# Mutating an antibody Fv against a RecD2 helicase OB-fold protein

The target is an ATP-dependent RecD2 DNA helicase OB-fold domain-containing protein from Cyanophyceae.

Target sequence: MSTPQSVTTQQVNATPQYETIAGVVERLTFHSEESGYTVARLTRPRTTDLTTIVGSFANIQPGQTLQLTGFWRDHPQHGPQFQVVNYLSLD

Starting Fv, heavy (HC) and light (LC) chains each numbered sequentially: VH: QVQLKQSDAELVKPGASVKISCKASGYIFTHNYMHWVKQKPEQGLDWIGYIDTYNGNAKYNEKFKDKVTLTADKSSSTASMHLNSLTSEDSAVYFCKRTSVNRFYWGQGTTLTVSS VL: DILMTQSHKFMSTSVGDRVSITCKASQDISNKLAWYQQKPGRSPKVLIYSATTRVTGVPDRFTGSGSGTDFTLTISNVQSEDLTDYFCQQWHSLPLTFGVGTKLELK

Predicted starting complex, target first:
């Protein structure tokens, strides 16, 4: 039985408030062109389930590879979501 | 140690407004939603709403939306509930609570008494 | 709104007994149910979440079961400190709703 593997993404320990994750945008669940507010599903390395990300994005598209800085939150109804504070396109 | 410390009991007159506060410590305030719950001894518990402490957006139980305003102050790690136009029906114990996967924390409760 | 019904407001028991408290949801809520204990003058305490998962530190004598609409909290080997109030809460849909509670009393 294999041990759950850590994400290979370099961890930054300078600010324990935030984490960094990376992945490919699978689809947008919601996107407001006016505010940039976005709910999207992300495919991450070494995970079996899609990750829900929430944040403000200018030009987010399915297929994009993103590096995301933020934190995990438990939505009262929808469960774990990654709140995005900052992002970089890795494409 | 996660702690939710609520403001002291209040005795107020009908028609007034009141603010009940909930100061969080032991965790990063913006990383969890804050919920508010009303308890009357014979009527059980009513969920009032929650506030997203990161962006300040709140969701309300329809039965409280005209009575209650929820706010959050990141700089003081304090969530607040404002109740307006108080009547005797608002007399209750009010709790703030934080939930996370496998982690459940409640404030100690704030007793509100609305009396002529 | 999802109505959470606890059919017995009061239940009488003795120390050492096994007692089961029921909670019924007005619609399918999957496993999105929590059980609370509350002692007089105290904040509620979660015993069980996701219908069956015991919170760390809660004694093994507390067991949750059920899914969908019918849920049960079972207390085996009842202790004197267990003679207090228990209620369920669903978190499937907003507004979040609670059962009115079951008071466990000494027979």
């Amino acid at each position: 039985m294999s041990t759950p593997q850590s994400v290979t993404t370099q961890q930054v320990n300078a600010t324990p408030q935030y984490e960094t994750i990376a992945g490919v945008v699978e689809r947008l669940t919601f996107h407001s062109e006016e505010s940039g507010y976005t709910v999207a599903r992300l495919t991450r390395p070494r995970t079996t389930d899609l990750t829900t990300i929430v944040g403000s994005f200018a030009n987010i598209q399915p297929g994009q590879t993103l590096q995301l800085t933020g934190f995990w939150r438990d939505h009262p109804q929808h469960g774990p979501q990654f709140q995005v504070v900052n992002y970089l396109s890795l494409d | 140690q996660v702690q939710l410390k609520q403001s002291d009991a209040e005795l107020v007159k009908p028609g007034a407004s009141v603010k009940i506060s909930c100061k969080a410590s032991g965790y990063i305030f913006t990383h969890n939603y804050m919920h508010w719950v009303k308890q009357k001894p014979e009527q059980g518990l009513d969920w009032i709403g929650y506030i997203d402490t990161y962006n300040g957006n709140a969701k309300y139980n329809e039965k409280f939306k005209d009575k209650v305003t929820l706010t959050a102050d990141k700089s003081s790690s304090t969530a607040s509930m404002h109740l307006n136009s108080l009547t005797s029906e608002d007399s209750a114990v009010y709790f703030c609570k934080r939930t996370s996967v496998n982690r459940f924390y409640w404030g100690q409760g704030t007793t509100l008494t609305v009396s002529s | 709104d999802i109505l959470m019904t606890q059919s017995h407001k009061f239940m009488s028991t003795s120390v050492g007994d096994r007692v089961s408290i029921t909670c019924k949801a007005s619609q399918d809520i999957s496993n999105k149910l929590a059980w609370y204990q509350q002692k007089p003058g105290r904040s509620p305490k979660v015993l069980i979440y996701s219908a069956t998962t015991r919170v760390t530190g809660v004694p093994d004598r507390f067991t949750g079961s059920g899914s969908g609409t019918d849920f049960t909290l079972t207390i085996s080997n009842v202790q004197s400190e267990d003679l207090t109030d228990y209620f369920c809460q669903q978190w499937h849909s907003l507004p979040l709703t609670f059962g009115v509670g079951t008071k466990l009393e000494l027979k």

Every structure and binding outcome here comes from computation rather than experiment.

## Trial 1

The mutations are HC H31Q and Y33E in CDR-H1, HC S100K in CDR-H3 and LC S93Y in CDR-L3. The starting design has no reliable pose, so the old residues have no contacts to assign. The predicted outcome is a less stable complex. The variant's placement is also uncertain, which leaves the loss unexplained.

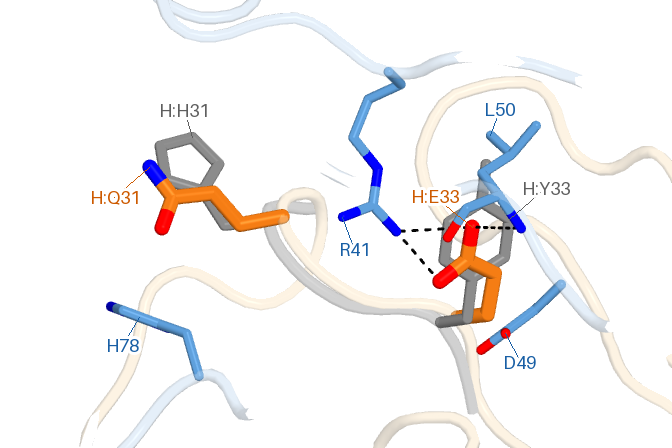
HC Y33E and H31Q near target R41, D49, L50 and H78, with the old binder laid onto the new pose; old side chains are gray, new ones orange and target residues blue. Throughout, dashed lines are the polar contacts of just the one model drawn; a bond that most other predictions lack is treated as absent in the text.

## Trial 2

LC K32Y trades a CDR-L1 lysine, with no known partner, for an aromatic ring. As far as predicted binding goes, it is detrimental. The Fv still finds no definite site, so I cannot say whether the lost charge or the added bulk matters.

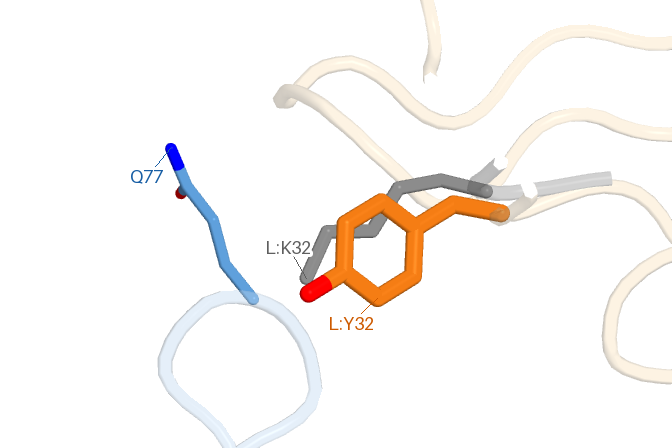
LC K32Y with target Q77.

## Trial 3

HC H31N replaces the CDR-H1 histidine, whose contacts are unknown, with a smaller amide. Predicted affinity slips, and the pose stays unresolved. Both amides tried here have appeared in weaker designs, though only asparagine was tested alone.

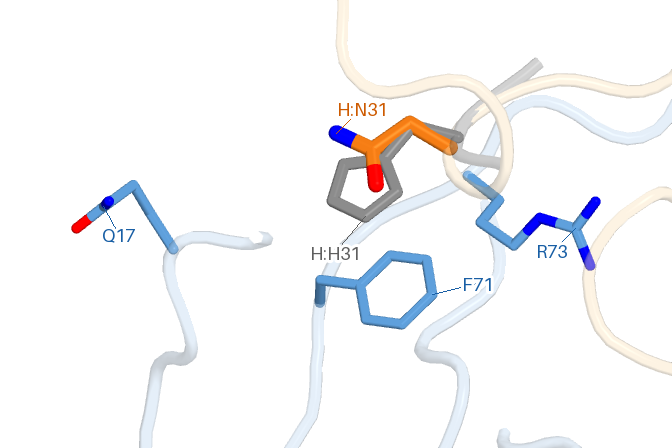
HC H31N with target Q17, F71 and R73.

## Trial 4

HC H31Y, Y33T and Y50I, together with LC K32H, rearrange the rings across CDR-H1, CDR-H2 and CDR-L1, again at positions without established contacts. Relative to the best design so far, still the starting one, this variant is predicted to bind worse. No dependable interface emerges to show why.

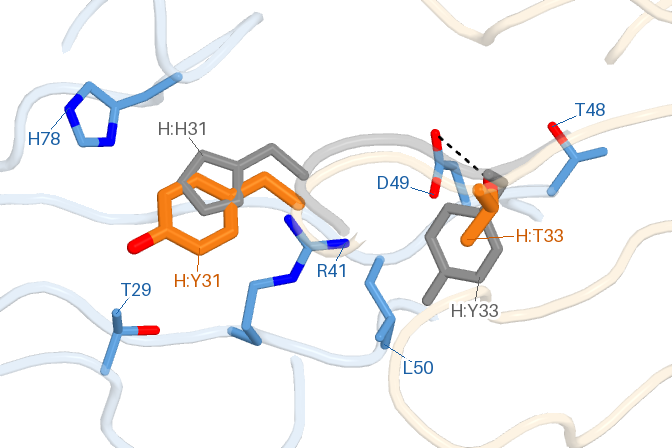
HC H31Y and Y33T near target T29, R41, T48, D49, L50 and H78, with the old binder laid onto the new pose.

## Trial 5

HC T30G removes a CDR-H1 side chain and HC Y33L makes its neighbor aliphatic; neither old residue has a defined partner. The computed result is a destabilized complex. With the pose still in doubt, I cannot separate the two effects.

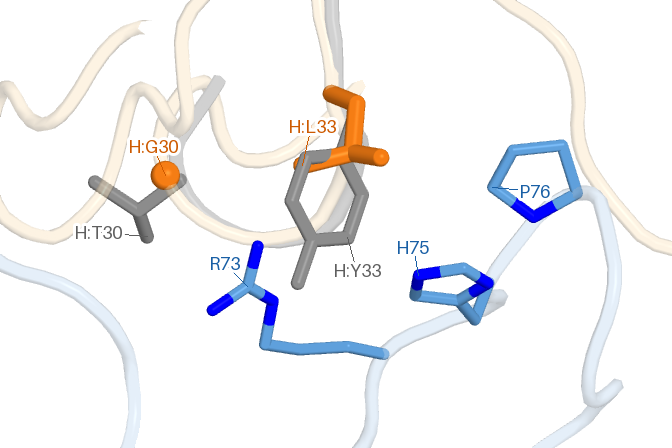
HC Y33L and T30G near target R73, H75 and P76, with the old binder laid onto the new pose.

## Trial 6

HC T99V, S100D and N102D make CDR-H3 more acidic, and LC H92Y enlarges a ring in CDR-L3. The old contacts are again unknown. For binding the target, the set is predicted to be detrimental. It yields no convincing pose, and the starting design stays.

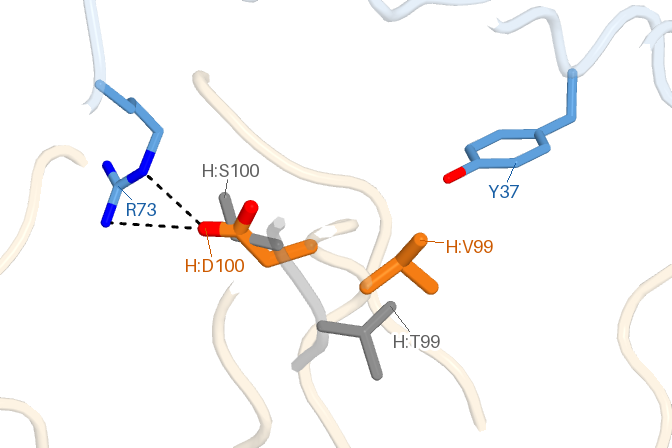
HC S100D and T99V near target Y37 and R73, with the old binder laid onto the new pose.

## Trial 7

HC Y33F removes just the hydroxyl from a CDR-H1 tyrosine that has no assignable contacts. With this mutation predicted affinity climbs, and it is carried forward.

There is now a credible pose. HC F33 lies against target R73, D74, H75 and P76, where a strand runs into a loop. Around it, HC D52 forms a salt bridge with target R73, and HC H35 and Y50 meet target P76. Aromatic rings pack well on proline and on the aliphatic part of arginine, and my inference is that this spot prefers a ring with no hydroxyl to accommodate.

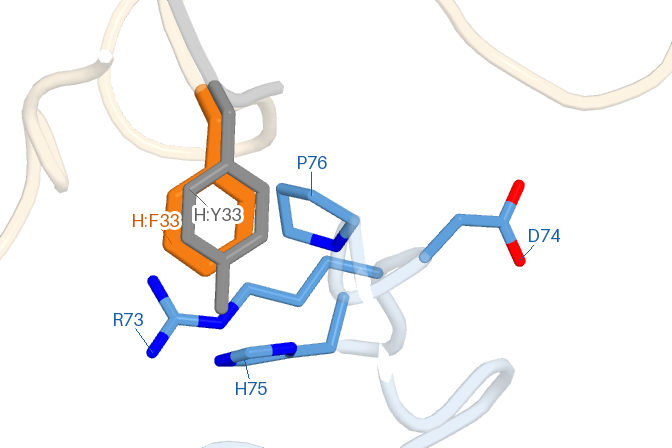
HC Y33F near target R73, D74, H75 and P76, with the old binder laid onto the new pose.

## Trial 8

The mutations are HC T30L, H35V, D52W and V101N. Beforehand, HC T30 grazes target F71, HC H35 rests on target P76, HC D52 pairs with target R73, and HC V101 hydrogen-bonds to target D74 through backbone. Against the best design so far, the variant is predicted to bind far worse.

The pose is no longer reliable. I suspect the exchange of a salt-bridging aspartate for a bulky tryptophan, but any of the four could contribute.

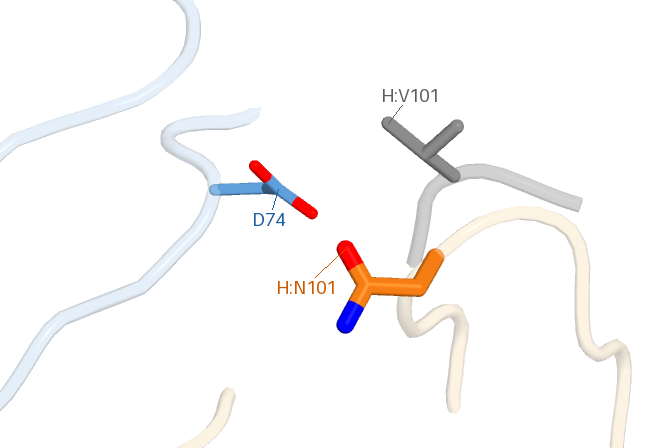
HC V101N near target D74, with the variant laid onto the earlier design's pose.

## Trial 9

HC I28Y and T30G both fall in CDR-H1, where the isoleucine packs against target Q17 and the threonine only brushes target F71. The modelled outcome is a more stable complex, and both mutations are kept.

The pose shifts. HC Y28 lies along target A14, T15 and P16 and makes a backbone-to-backbone hydrogen bond with target N13, while HC G30 remains marginal at target F71. HC H31 gives up a hydrogen bond to the target Q17 backbone and settles on target P16 and Y18, and the bond from HC V101 to target D74 is lost. Broader packing on the target's N-terminal loop seems to outweigh two hydrogen bonds. The tyrosine supplies surface, and the glycine may let CDR-H1 adjust.

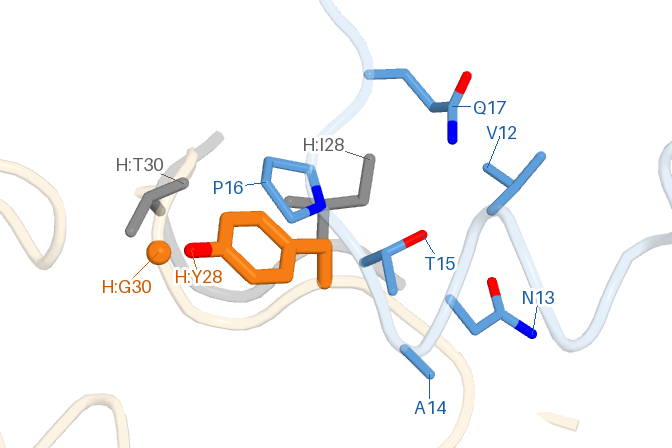
HC I28Y and T30G with target V12, N13, A14, T15, P16 and Q17.

## Trial 10

HC Y50F takes the hydroxyl off the CDR-H2 ring that sits on target P76, and HC V101G removes a CDR-H3 side chain now at the fringe of target D74. As far as predicted binding goes, the pair is beneficial, and it joins the design.

HC F50 still sits on target P76 and HC G101 hardly reaches target D74, so the contacts do not explain the gain. A less polar ring may suit the proline, or glycine may relax the loop.

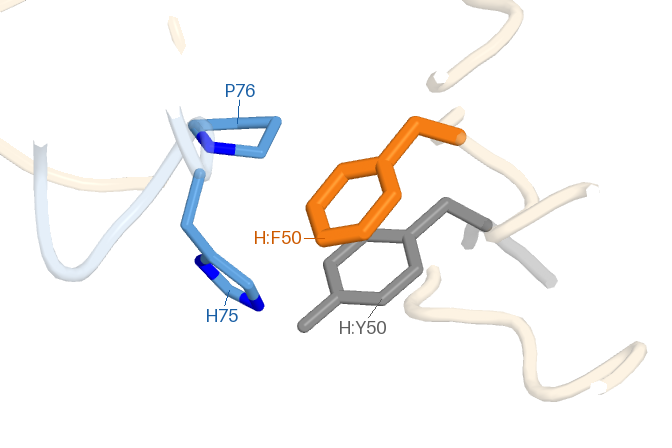
HC Y50F with target H75 and P76.

## Trial 11

Here the mutations are HC G26R, N32D, F33V and F50P. HC G26 has no lasting contact and HC N32 just reaches target R73, while HC F33 covers target R73 through P76 and HC F50 shares that proline. Predicted affinity falls steeply.

The variant cannot be placed with any certainty. Losing both rings around target P76 is the likeliest cause, since valine and proline offer much less surface, and proline may also distort the binder's backbone.

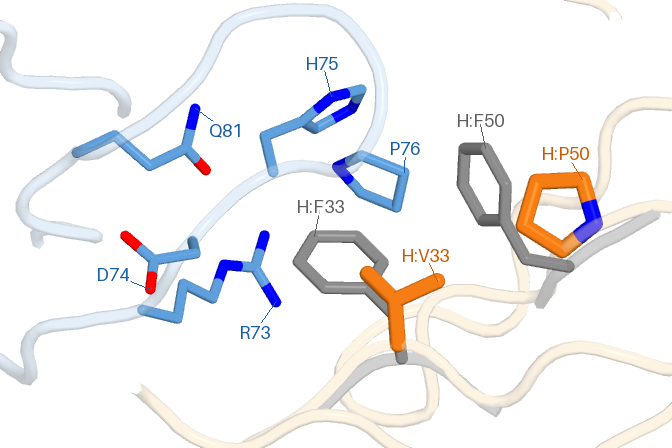
HC F33V and F50P near target R73, D74, H75, P76 and Q81, with the variant laid onto the earlier design's pose.

## Trial 12

HC H31M, N32D and G56L come with LC T53S. HC H31 packs on target P16, Y18 and F71, HC N32 skims target R73, and the other two, in CDR-H2 and CDR-L2, make no consistent contact. Relative to the best design so far, this variant is predicted to bind better, and all four are carried forward.

HC M31 keeps the histidine's three partners, and a flexible, nonpolar side chain plausibly fits that proline and two aromatics better. HC D32 brings a complementary charge near target R73 but only skims it, while HC L56 and LC S53 stay clear of the target. The credit belongs to the set. Still, its inclusion of HC N32D suggests that this mutation did not cause the collapse in trial 11 by itself.

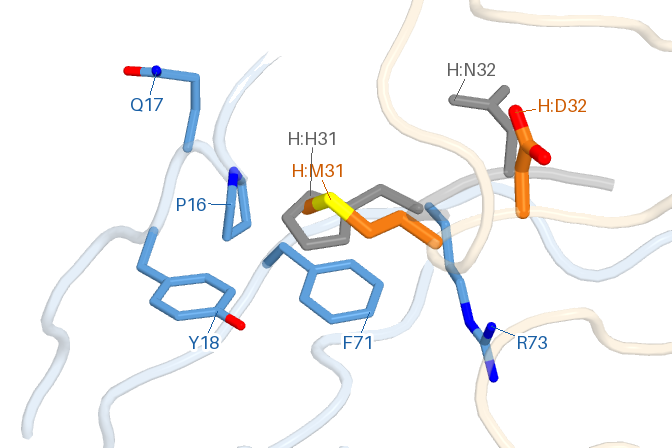
HC H31M and N32D with target P16, Q17, Y18, F71 and R73.

## Trial 13

HC G26L adds a side chain at a position without steady contacts, and HC Y54R replaces the CDR-H2 ring that lies on target F71 and Q83. The predicted outcome is a strongly destabilized complex.

HC L26 finds no partner, and HC R54 ends up against target R73, one positive charge beside another. The pose shifts, so HC M31 loses target Y18 and HC F33 loses target H75. New hydrogen bonds from HC T99 and G101 to target D74 do not compensate. Repulsion and the lost aromatic packing are the probable reasons.

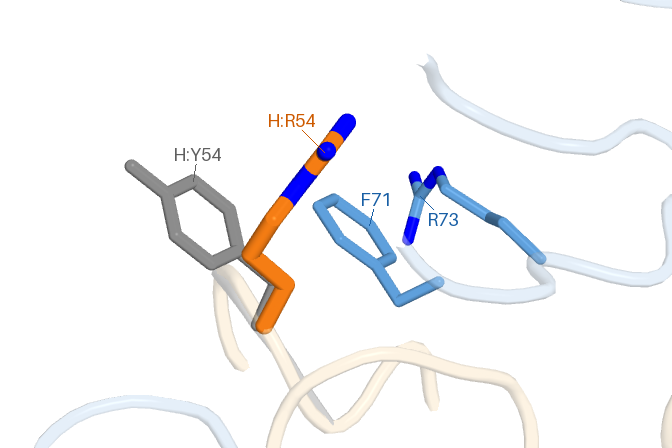
HC Y54R near target F71 and R73, with the old binder laid onto the new pose.

## Trial 14

HC Y28I and M31H restore two starting residues. The tyrosine covers target A14, T15 and P16, and the methionine covers target P16, Y18 and F71. For predicted binding, the double reversion is detrimental.

HC I28 now touches target Q17, and HC H31 touches target Q17 and F71. Neither packs on target P16 any longer, which supports the idea that broad coverage of this loop matters, without telling us which position matters more.

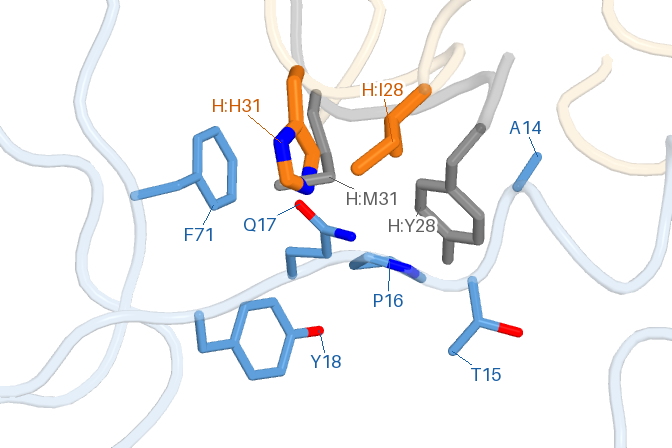
HC M31H and Y28I with target A14, T15, P16, Q17, Y18 and F71.

## Trial 15

HC F33Y adds a hydroxyl to the ring now packed on target R73, H75 and P76, and HC Y54F removes one from the ring on target F71 and Q83. With both made, predicted affinity slips.

HC Y33 keeps the same partners, HC F54 adds target V85, and HC S77 gains a hydrogen bond to target N13, so the contacts alone do not account for the loss. Trial 7 points toward the hydroxyl on HC Y33, though HC Y54F was never tested alone.

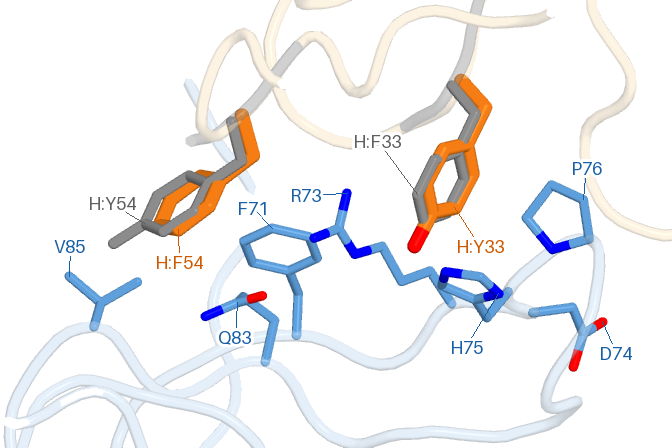
HC F33Y and Y54F with target F71, R73, D74, H75, P76, Q83 and V85.

## The resulting design and what the target wants

The best design overall comes from trial 12. It carries HC I28Y, T30G, H31M, N32D, Y33F, Y50F, G56L and V101G, plus LC T53S. It has a confidently modelled interface and is predicted to bind far better than the start.

Final sequence: VH: QVQLKQSDAELVKPGASVKISCKASGYYFGMDFMHWVKQKPEQGLDWIGFIDTYNLNAKYNEKFKDKVTLTADKSSSTASMHLNSLTSEDSAVYFCKRTSGNRFYWGQGTTLTVSS VL: DILMTQSHKFMSTSVGDRVSITCKASQDISNKLAWYQQKPGRSPKVLIYSATSRVTGVPDRFTGSGSGTDFTLTISNVQSEDLTDYFCQQWHSLPLTFGVGTKLELK

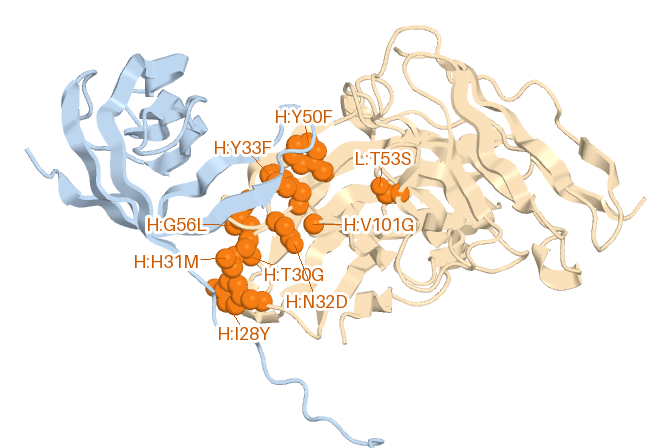
The whole final complex, with the target pale blue, the binder pale orange and side chains that differ from the start as orange spheres.

The predictions favor an interface carried by CDR-H1 and CDR-H2, with rings gathered around target P76: HC F33, H35 and F50. Phenylalanine at HC 33 is the best-supported choice, being the only gain traced to a single mutation. Beside this cluster, the models favor an acid at HC 52 to pair with target R73 and an aromatic at HC 54 over target F71 and Q83, with LC L94 resting on target Q77.

Around target P16, they favor a broad ring at HC 28 and a flexible hydrophobic side chain at HC 31 that also reaches target Y18 and F71. They argue against positive charge beside target R73, a hydroxyl on the HC 33 ring, smaller side chains around target P76, and trading packing for extra hydrogen bonds, though most of these lessons rest on mutations made in groups.